The target was a DinB-like domain-containing protein from unclassified Armatimonadota: MTTKDLLLDHLDVTFERETWQPPLGMAVEGLTAAQAAWKPSPERHSIWQIVRHVILWKQGVLDAWDGKVQDEKELERQDWQEASGDDAAWQADLRSLRETTMQIKARVRTLDDAALAAPIPTYANYPDQTLSVRLARMATHDIYHAGQIRYIRALQGA

The starting design was a 77-residue minibinder: PKFSPKELEIFDAYGEAVENGDLEGMYEALSPYQSPSGQEFIKKSLENGQSKVAVNFVADEQFSPEEAEVFRERFAQ

Modelled complex:
């Protein structure tokens, strides 16, 4: 088993293939826009905000991979903005979540071990972070939020 | 492996386009069942000479696991 094979398996089981727990893609299934927008309290994030948060940072990985310099202040400004809309808007964000995840997976399939061990050029503030480490942490991030989403679902009976 | 009609359509159209060196045909083969953002990703990948990325994306999105591996093995090596 190569590092790439392990990483692809990890990306899969954290997003769409259930093993011990429902992954992120399953955690969001069957929700309406109203359920996604519901907040446990004014200071807590909705499921929809969590989904957009995940999309934002996954798109950040793709942008950094394409050589775009990451502006962390701008990403932080965009993060956790209010999220609402109709069911069509909710389904569009779910498609975006899946598509960004699958775009990352498609690129990982083309890499060798040297590329995975290389630093990400546009993450100057994280000189020790290789592409493989960043991707593994992204997958861990998915399952962390899948747990949050399932808890928020339970609070509203969804 | 047994391709569905959709999978066979993609496989055959892409194979013909590749054999003919037809970049527009490669895009047309991969794009029909994708969202606008998926289509843009495929287009940029092909324009950048990264056809293997486009093939991997469509294989994961549109093919059953065994058939996806056949498609990747043929066109993403």
């Amino acid at each position: 088993m190569t590092t790439k094979d392990l990483l692809l398996d990890h990306l899969d089981v954290t997003f769409e293939r259930e093993t011990w727990q429902p992954p992120l893609g399953m955690a969001v299934e069957g929700l309406t826009a109203a359920q996604a927008a519901w907040k446990p309290s004014p200071e807590r994030h909705s499921i929809w905000q969590i989904v957009r948060h995940v999309i934002l940072w996954k798109q950040g990985v793709l942008d950094a991979w394409d050589g775009k310099v990451q502006d962390e202040k701008e990403l932080e400004r965009q993060d956790w903005q209010e999220a609402s809309g109709d069911d069509a808007a909710w389904q569009a964000d779910l498609r975006s979540l899946r598509e960004t995840t699958m775009q990352i997976k498609a690129r990982v399939r083309t890499l060798d071990d040297a590329a995975l061990a290389a630093p990400i050029p546009t993450y100057a503030n994280y000189p020790d972070q290789t592409l493989s480490v960043r991707l593994a942490r992204m997958a861990t991030h998915d399952i962390y939020h899948a747990g949050q989403i399932r808890y928020i679902r339970a609070l509203q009976g969804a | 492996p047994k391709f569905s009609p959709k999978e066979l359509e993609i496989f055959d159209a892409y194979g013909e386009a590749v054999e003919n060196g037809d970049l527009e045909g490669m895009y047309e083969a991969l794009s029909p069942y994708q969202s606008p953002s998926g289509q843009e990703f495929i287009k940029k990948s092909l324009e950048n000479g990264q056809s293997k990325v486009a093939v991997n994306f469509v294989a994961d999105e549109q093919f059953s696991p065994e058939e996806a591996e056949v498609f990747r093995e043929r066109f993403a090596q």

The site was a helical stretch of the target from Arg95 to Thr110, where nonpolar Met102 and Ala106 lay among charged and polar residues. The binder met it mainly with helix 4, supported by helices 3 and 5 and a loop. All structures and binding effects described here were computed, and none was measured.

Trial 1 made the substitution E61Q in binder helix 4, where Glu61 formed a salt bridge with target Arg98 and rested against Met102. The variant ranked better and became the template, the best design so far, on which the next trial was built. Gln61 kept only the Met102 contact, suggesting that the charge pair had been worth little.

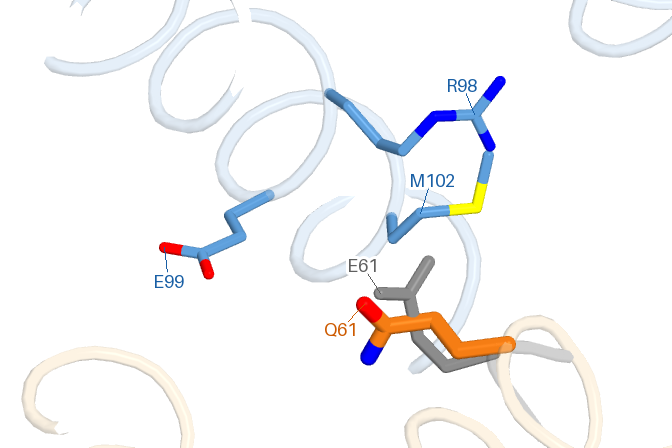
E61Q is shown near target Arg98, Glu99 and Met102, with the old side chain gray, the new one orange and target residues blue. The close-ups each come from a single predicted structure, whose polar contacts are dashed; only those that persist from model to model count as bonds in the text.

In trial 2, K52L replaced a helix 4 lysine that only grazed target Thr110. Predicted affinity was far lower. Leu52 also grazed Thr110, and binder Val53 gained contact there, but binder Asn56 lost its hydrogen bond to the backbone of target Ala106. The helix may have shifted unfavorably.

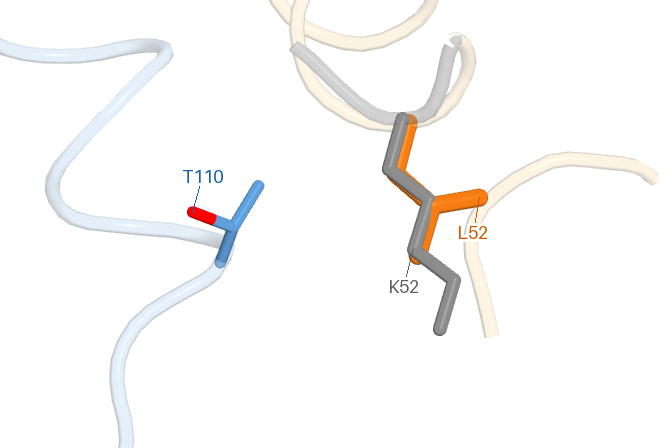
K52L is shown beside target Thr110.

Trial 3 tested F57H, at a helix 4 phenylalanine lying against target Met102 and Gln103. It ranked far worse than the template. The binder could not be placed with confidence, perhaps because the smaller, polar ring covered the methionine poorly.

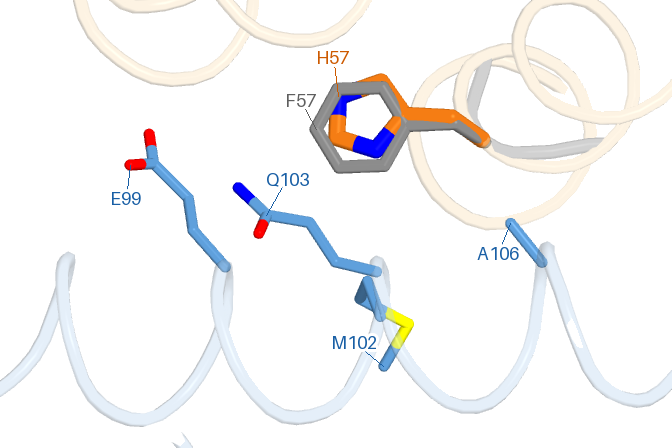
F57H is laid onto the earlier design's pose, near target Met102 and Gln103.

Trial 4 combined S35H+G38A. Ser35, in the binder's loop, hydrogen-bonded to target Glu99, which Gly38 in helix 3 merely brushed. The pair was predicted to boost binding and was carried forward. His35 lay against target Arg95 and hydrogen-bonded to it, while Ala38 still brushed Glu99. Either the new contact or alanine's greater preference for helices could have been responsible.

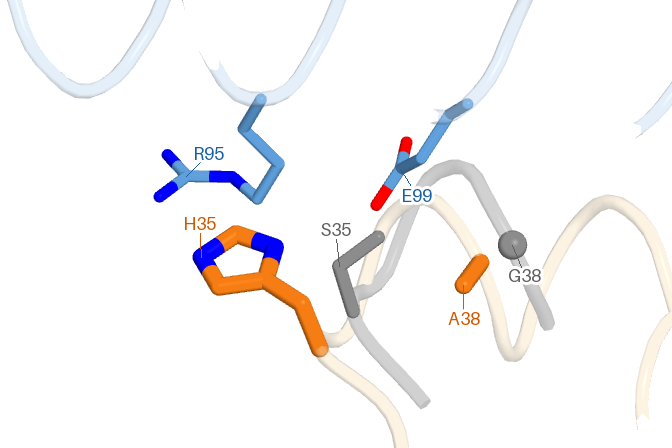
S35H+G38A is shown with target Arg95 and Glu99.

With Q61M, trial 5 changed the binder glutamine resting on target Met102. Predicted affinity was higher, and Met61 entered the template. It touched the same residue, but its flexible, nonpolar side chain probably suited a neighboring methionine better than an amide did.

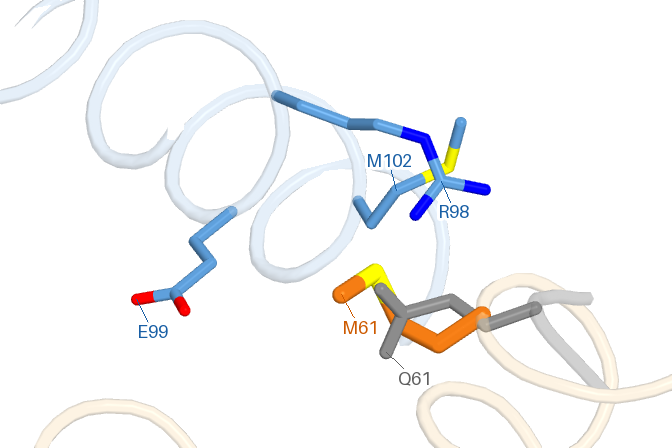
Q61M is shown near target Arg98, Glu99 and Met102.

Trial 6 applied K52I to the binder lysine at the edge of target Thr110. This was predicted to diminish binding greatly. Ile52 hardly reached Thr110, and binder Asn56 again lost its bond to the Ala106 backbone. Two different aliphatic replacements had now cost the same bond, so lysine may have helped indirectly to position helix 4.

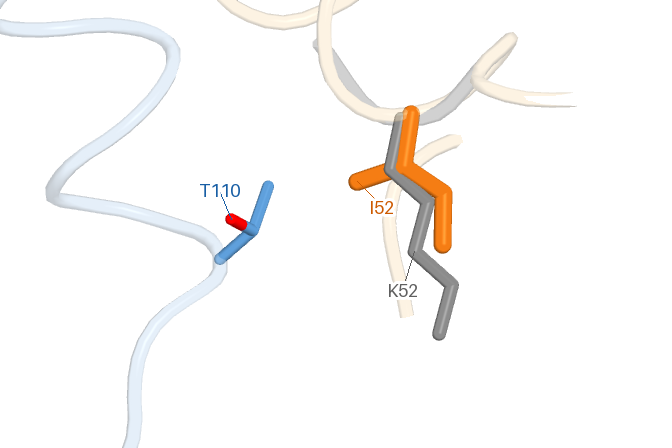
K52I is shown beside target Thr110.

Trial 7, H35S+E67R, exchanged the loop histidine bonded to target Arg95 and a helix 5 glutamate with no lasting target contact. The ranking was essentially unchanged, and the template stayed. Ser35 regained its bond to target Glu99 as binder Ser37 lost its own, and Arg67 found no steady partner. Binder Phe57, Asp60 and Met61 added contacts with target Glu99, Met102 and Arg98, respectively. Gains and losses may have cancelled.

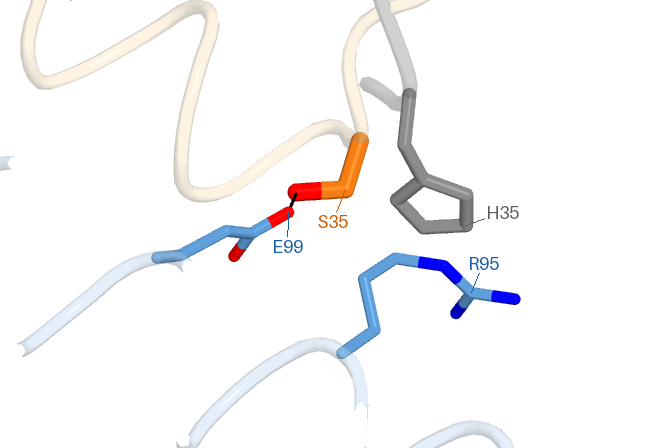
H35S is shown with target Arg95 and Glu99.

In trial 8, F57Y+R72Q altered the binder's ring on target Met102 and Gln103, along with a helix 5 arginine that leaned on target Arg109 despite their like charges. The variant ranked far worse. Tyr57 retained both contacts, whereas Gln72 scarcely reached Arg109. Burying a hydroxyl or losing the arginine's packing could have been costly, and the trial did not separate the two.

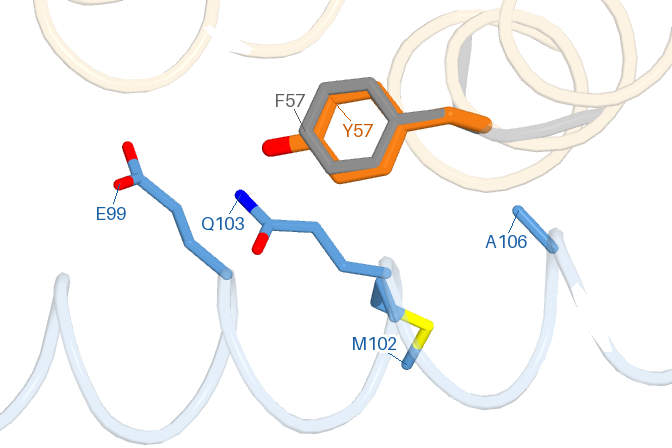
F57Y is shown near target Met102 and Gln103.

Trial 9 introduced D12N+H35S+Q62L. Binder His35 engaged target Arg95, while Asp12 in helix 1 and Gln62 in helix 4 had no persistent target contact. Together the substitutions were predicted to boost binding, and all three joined the template. Ser35 bonded to target Glu99, this time with Ser37 keeping its bond. Binder Phe57 reached Glu99, Asp60 met target Met102, and Met61 made a backbone hydrogen bond with target Arg98. Asn12 and Leu62 remained without steady contacts. Having both serines on Glu99 may have helped, but no single substitution could be credited.

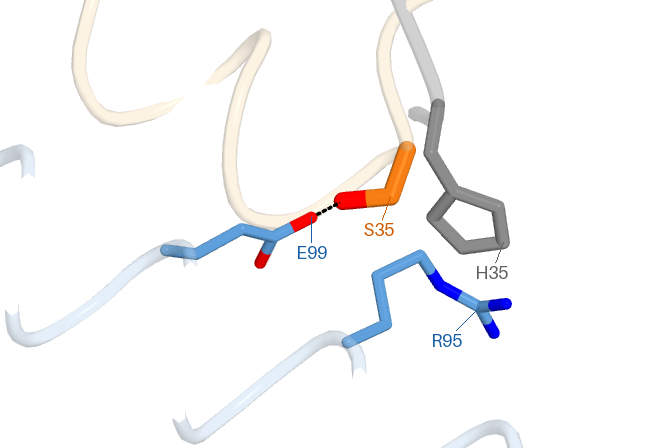
H35S is shown near target Arg95 and Glu99.

Trial 10 made F57V, where the binder's ring now spanned target Glu99, Met102 and Gln103. Predicted affinity fell far below the template's. No reliable binding arrangement emerged, plausibly because valine was too short to cover that surface and is less suited to a helix.

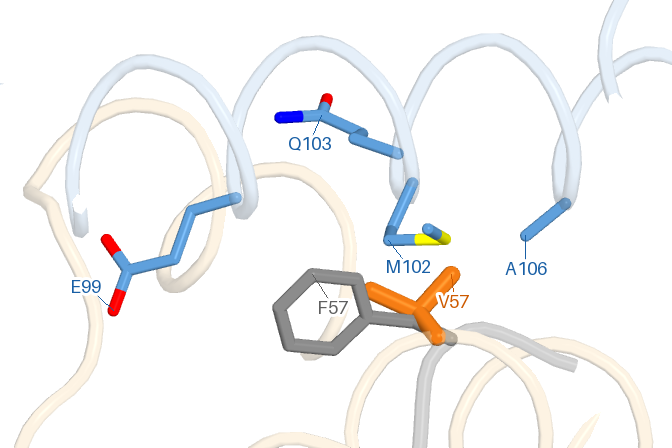
F57V is laid onto the earlier design's pose, near target Glu99, Met102 and Gln103.

V53A, in trial 11, shortened a helix 4 valine nestled against target Ala106 and Arg107. It ranked far worse. Ala53 only skimmed Ala106 and Thr110, and a new contact between binder Phe41 and target Arg107 apparently could not replace the valine's close fit.

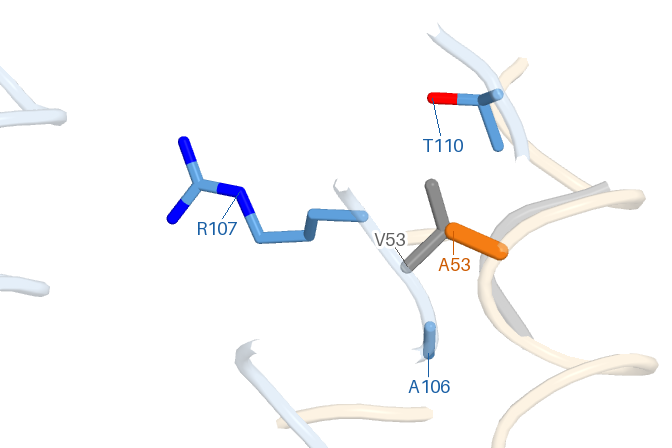
V53A is shown with target Ala106, Arg107 and Thr110.

Trial 12 paired S35D+R72M, changing the binder serine bonded to target Glu99 and the arginine against target Arg109. The combination was predicted to diminish binding sharply. Asp35 formed a salt bridge with target Arg95 but brought its negative charge close to Glu99, while Met72 still lay on Arg109. Repulsion between the acids was a plausible cause, although replacing Arg72 may also have mattered.

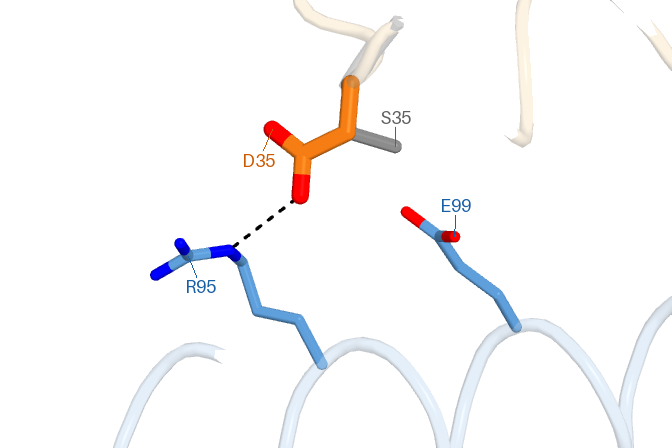
S35D is shown with target Arg95 and Glu99.

Trial 13 put N56E+F57V+M61K into helix 4. Asn56 had bonded to the backbone of target Ala106 and touched Arg109, Phe57 had covered Glu99, Met102 and Gln103, and Met61 had contacted Arg98, Glu99 and Met102. Predicted affinity was much lower, and the binder's placement became uncertain. F57V alone had done the same, so little could be learned about the other two substitutions.

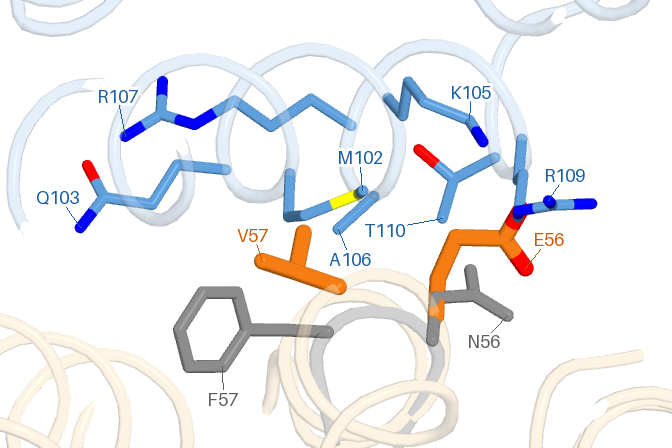
N56E+F57V is laid onto the earlier design's pose, near target Met102, Gln103, Ala106 and Arg109.

In trial 14, M61Q restored glutamine where the binder's methionine lay against target Arg98, Glu99 and Met102. The design ranked far worse. Gln61 hydrogen-bonded to Arg98 and still touched Met102, but the broader packing disappeared, as did binder Asp60's contact with Met102. As in trial 5, nonpolar packing seemed more valuable here than a polar group.

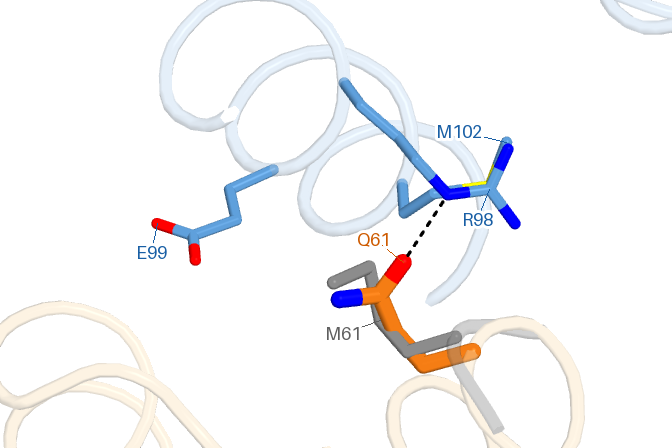
M61Q is shown near target Arg98, Glu99 and Met102.

Trial 15 tested K52N+F57M+D60I in helix 4. Lys52 grazed target Thr110, and Phe57 covered the surface around Met102. Asp60 made a salt bridge with target Arg109, touched Met102 and had a backbone hydrogen bond with Arg98. The set was predicted to diminish binding greatly, and no dependable complex was obtained. Loss of the ring or the salt bridge could have contributed, as could the change at position 52.

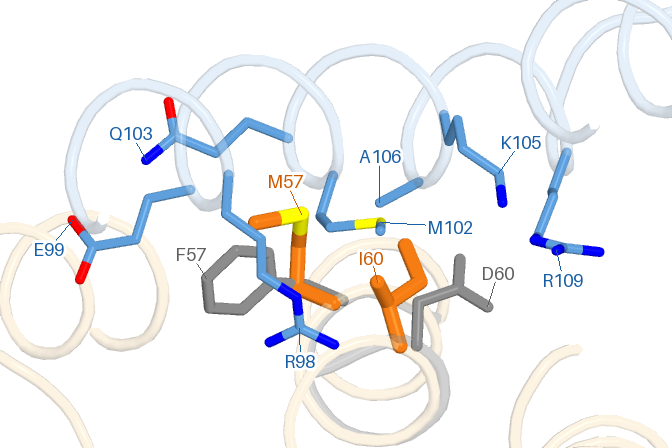
F57M+D60I is laid onto the earlier design's pose, near target Arg98, Met102, Gln103 and Arg109.

Trial 16 made F41L at a helix 3 phenylalanine resting on target Gln103. Predicted affinity was far lower. Leu41 still touched Gln103, but binder Val53 lost contact with target Ala106, suggesting that the larger ring had helped to seat helix 4.

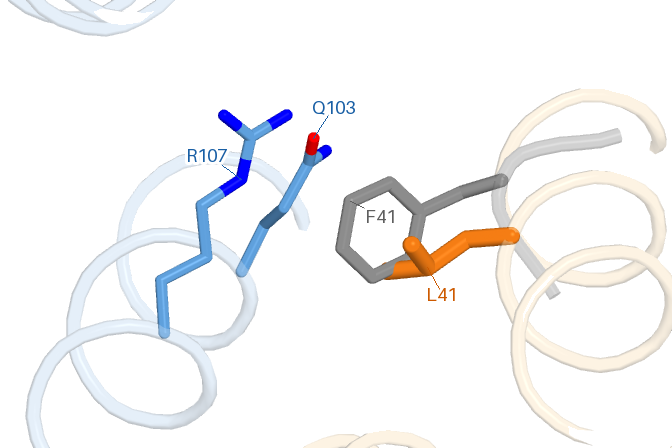
F41L is shown with target Gln103 and Arg107.

The best design was the template from trial 9, which carried D12N+G38A+E61M+Q62L relative to the start and ranked far better than it: PKFSPKELEIFNAYGEAVENGDLEGMYEALSPYQSPSAQEFIKKSLENGQSKVAVNFVADMLFSPEEAEVFRERFAQ

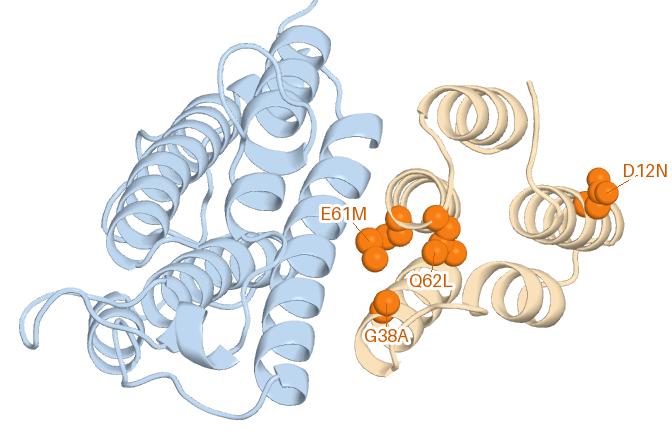
The final complex is shown with the target pale blue, the binder pale orange and the side chains that differ from the start as orange spheres.

Against this target, the predictions favored a nonpolar face on binder helix 4: phenylalanine at 57 over target Met102 and Gln103, methionine at 61 beside Met102, and valine at 53 against Ala106 and Arg107, backed by aromatic Phe41. Polar contacts surrounded that face, with binder Ser35 and Ser37 bonded to target Glu99, Asn56 to the Ala106 backbone, and Asp60 paired with Arg109. Histidine was also acceptable at binder position 35.

The predictions disfavored replacing binder Phe57, shrinking Val53 or Phe41, returning position 61 to a polar residue, and putting leucine or isoleucine in place of Lys52, even though that lysine hardly met the target. An acid at binder position 35 and the removal of Arg72 also looked unfavorable, although these were tested only in combinations.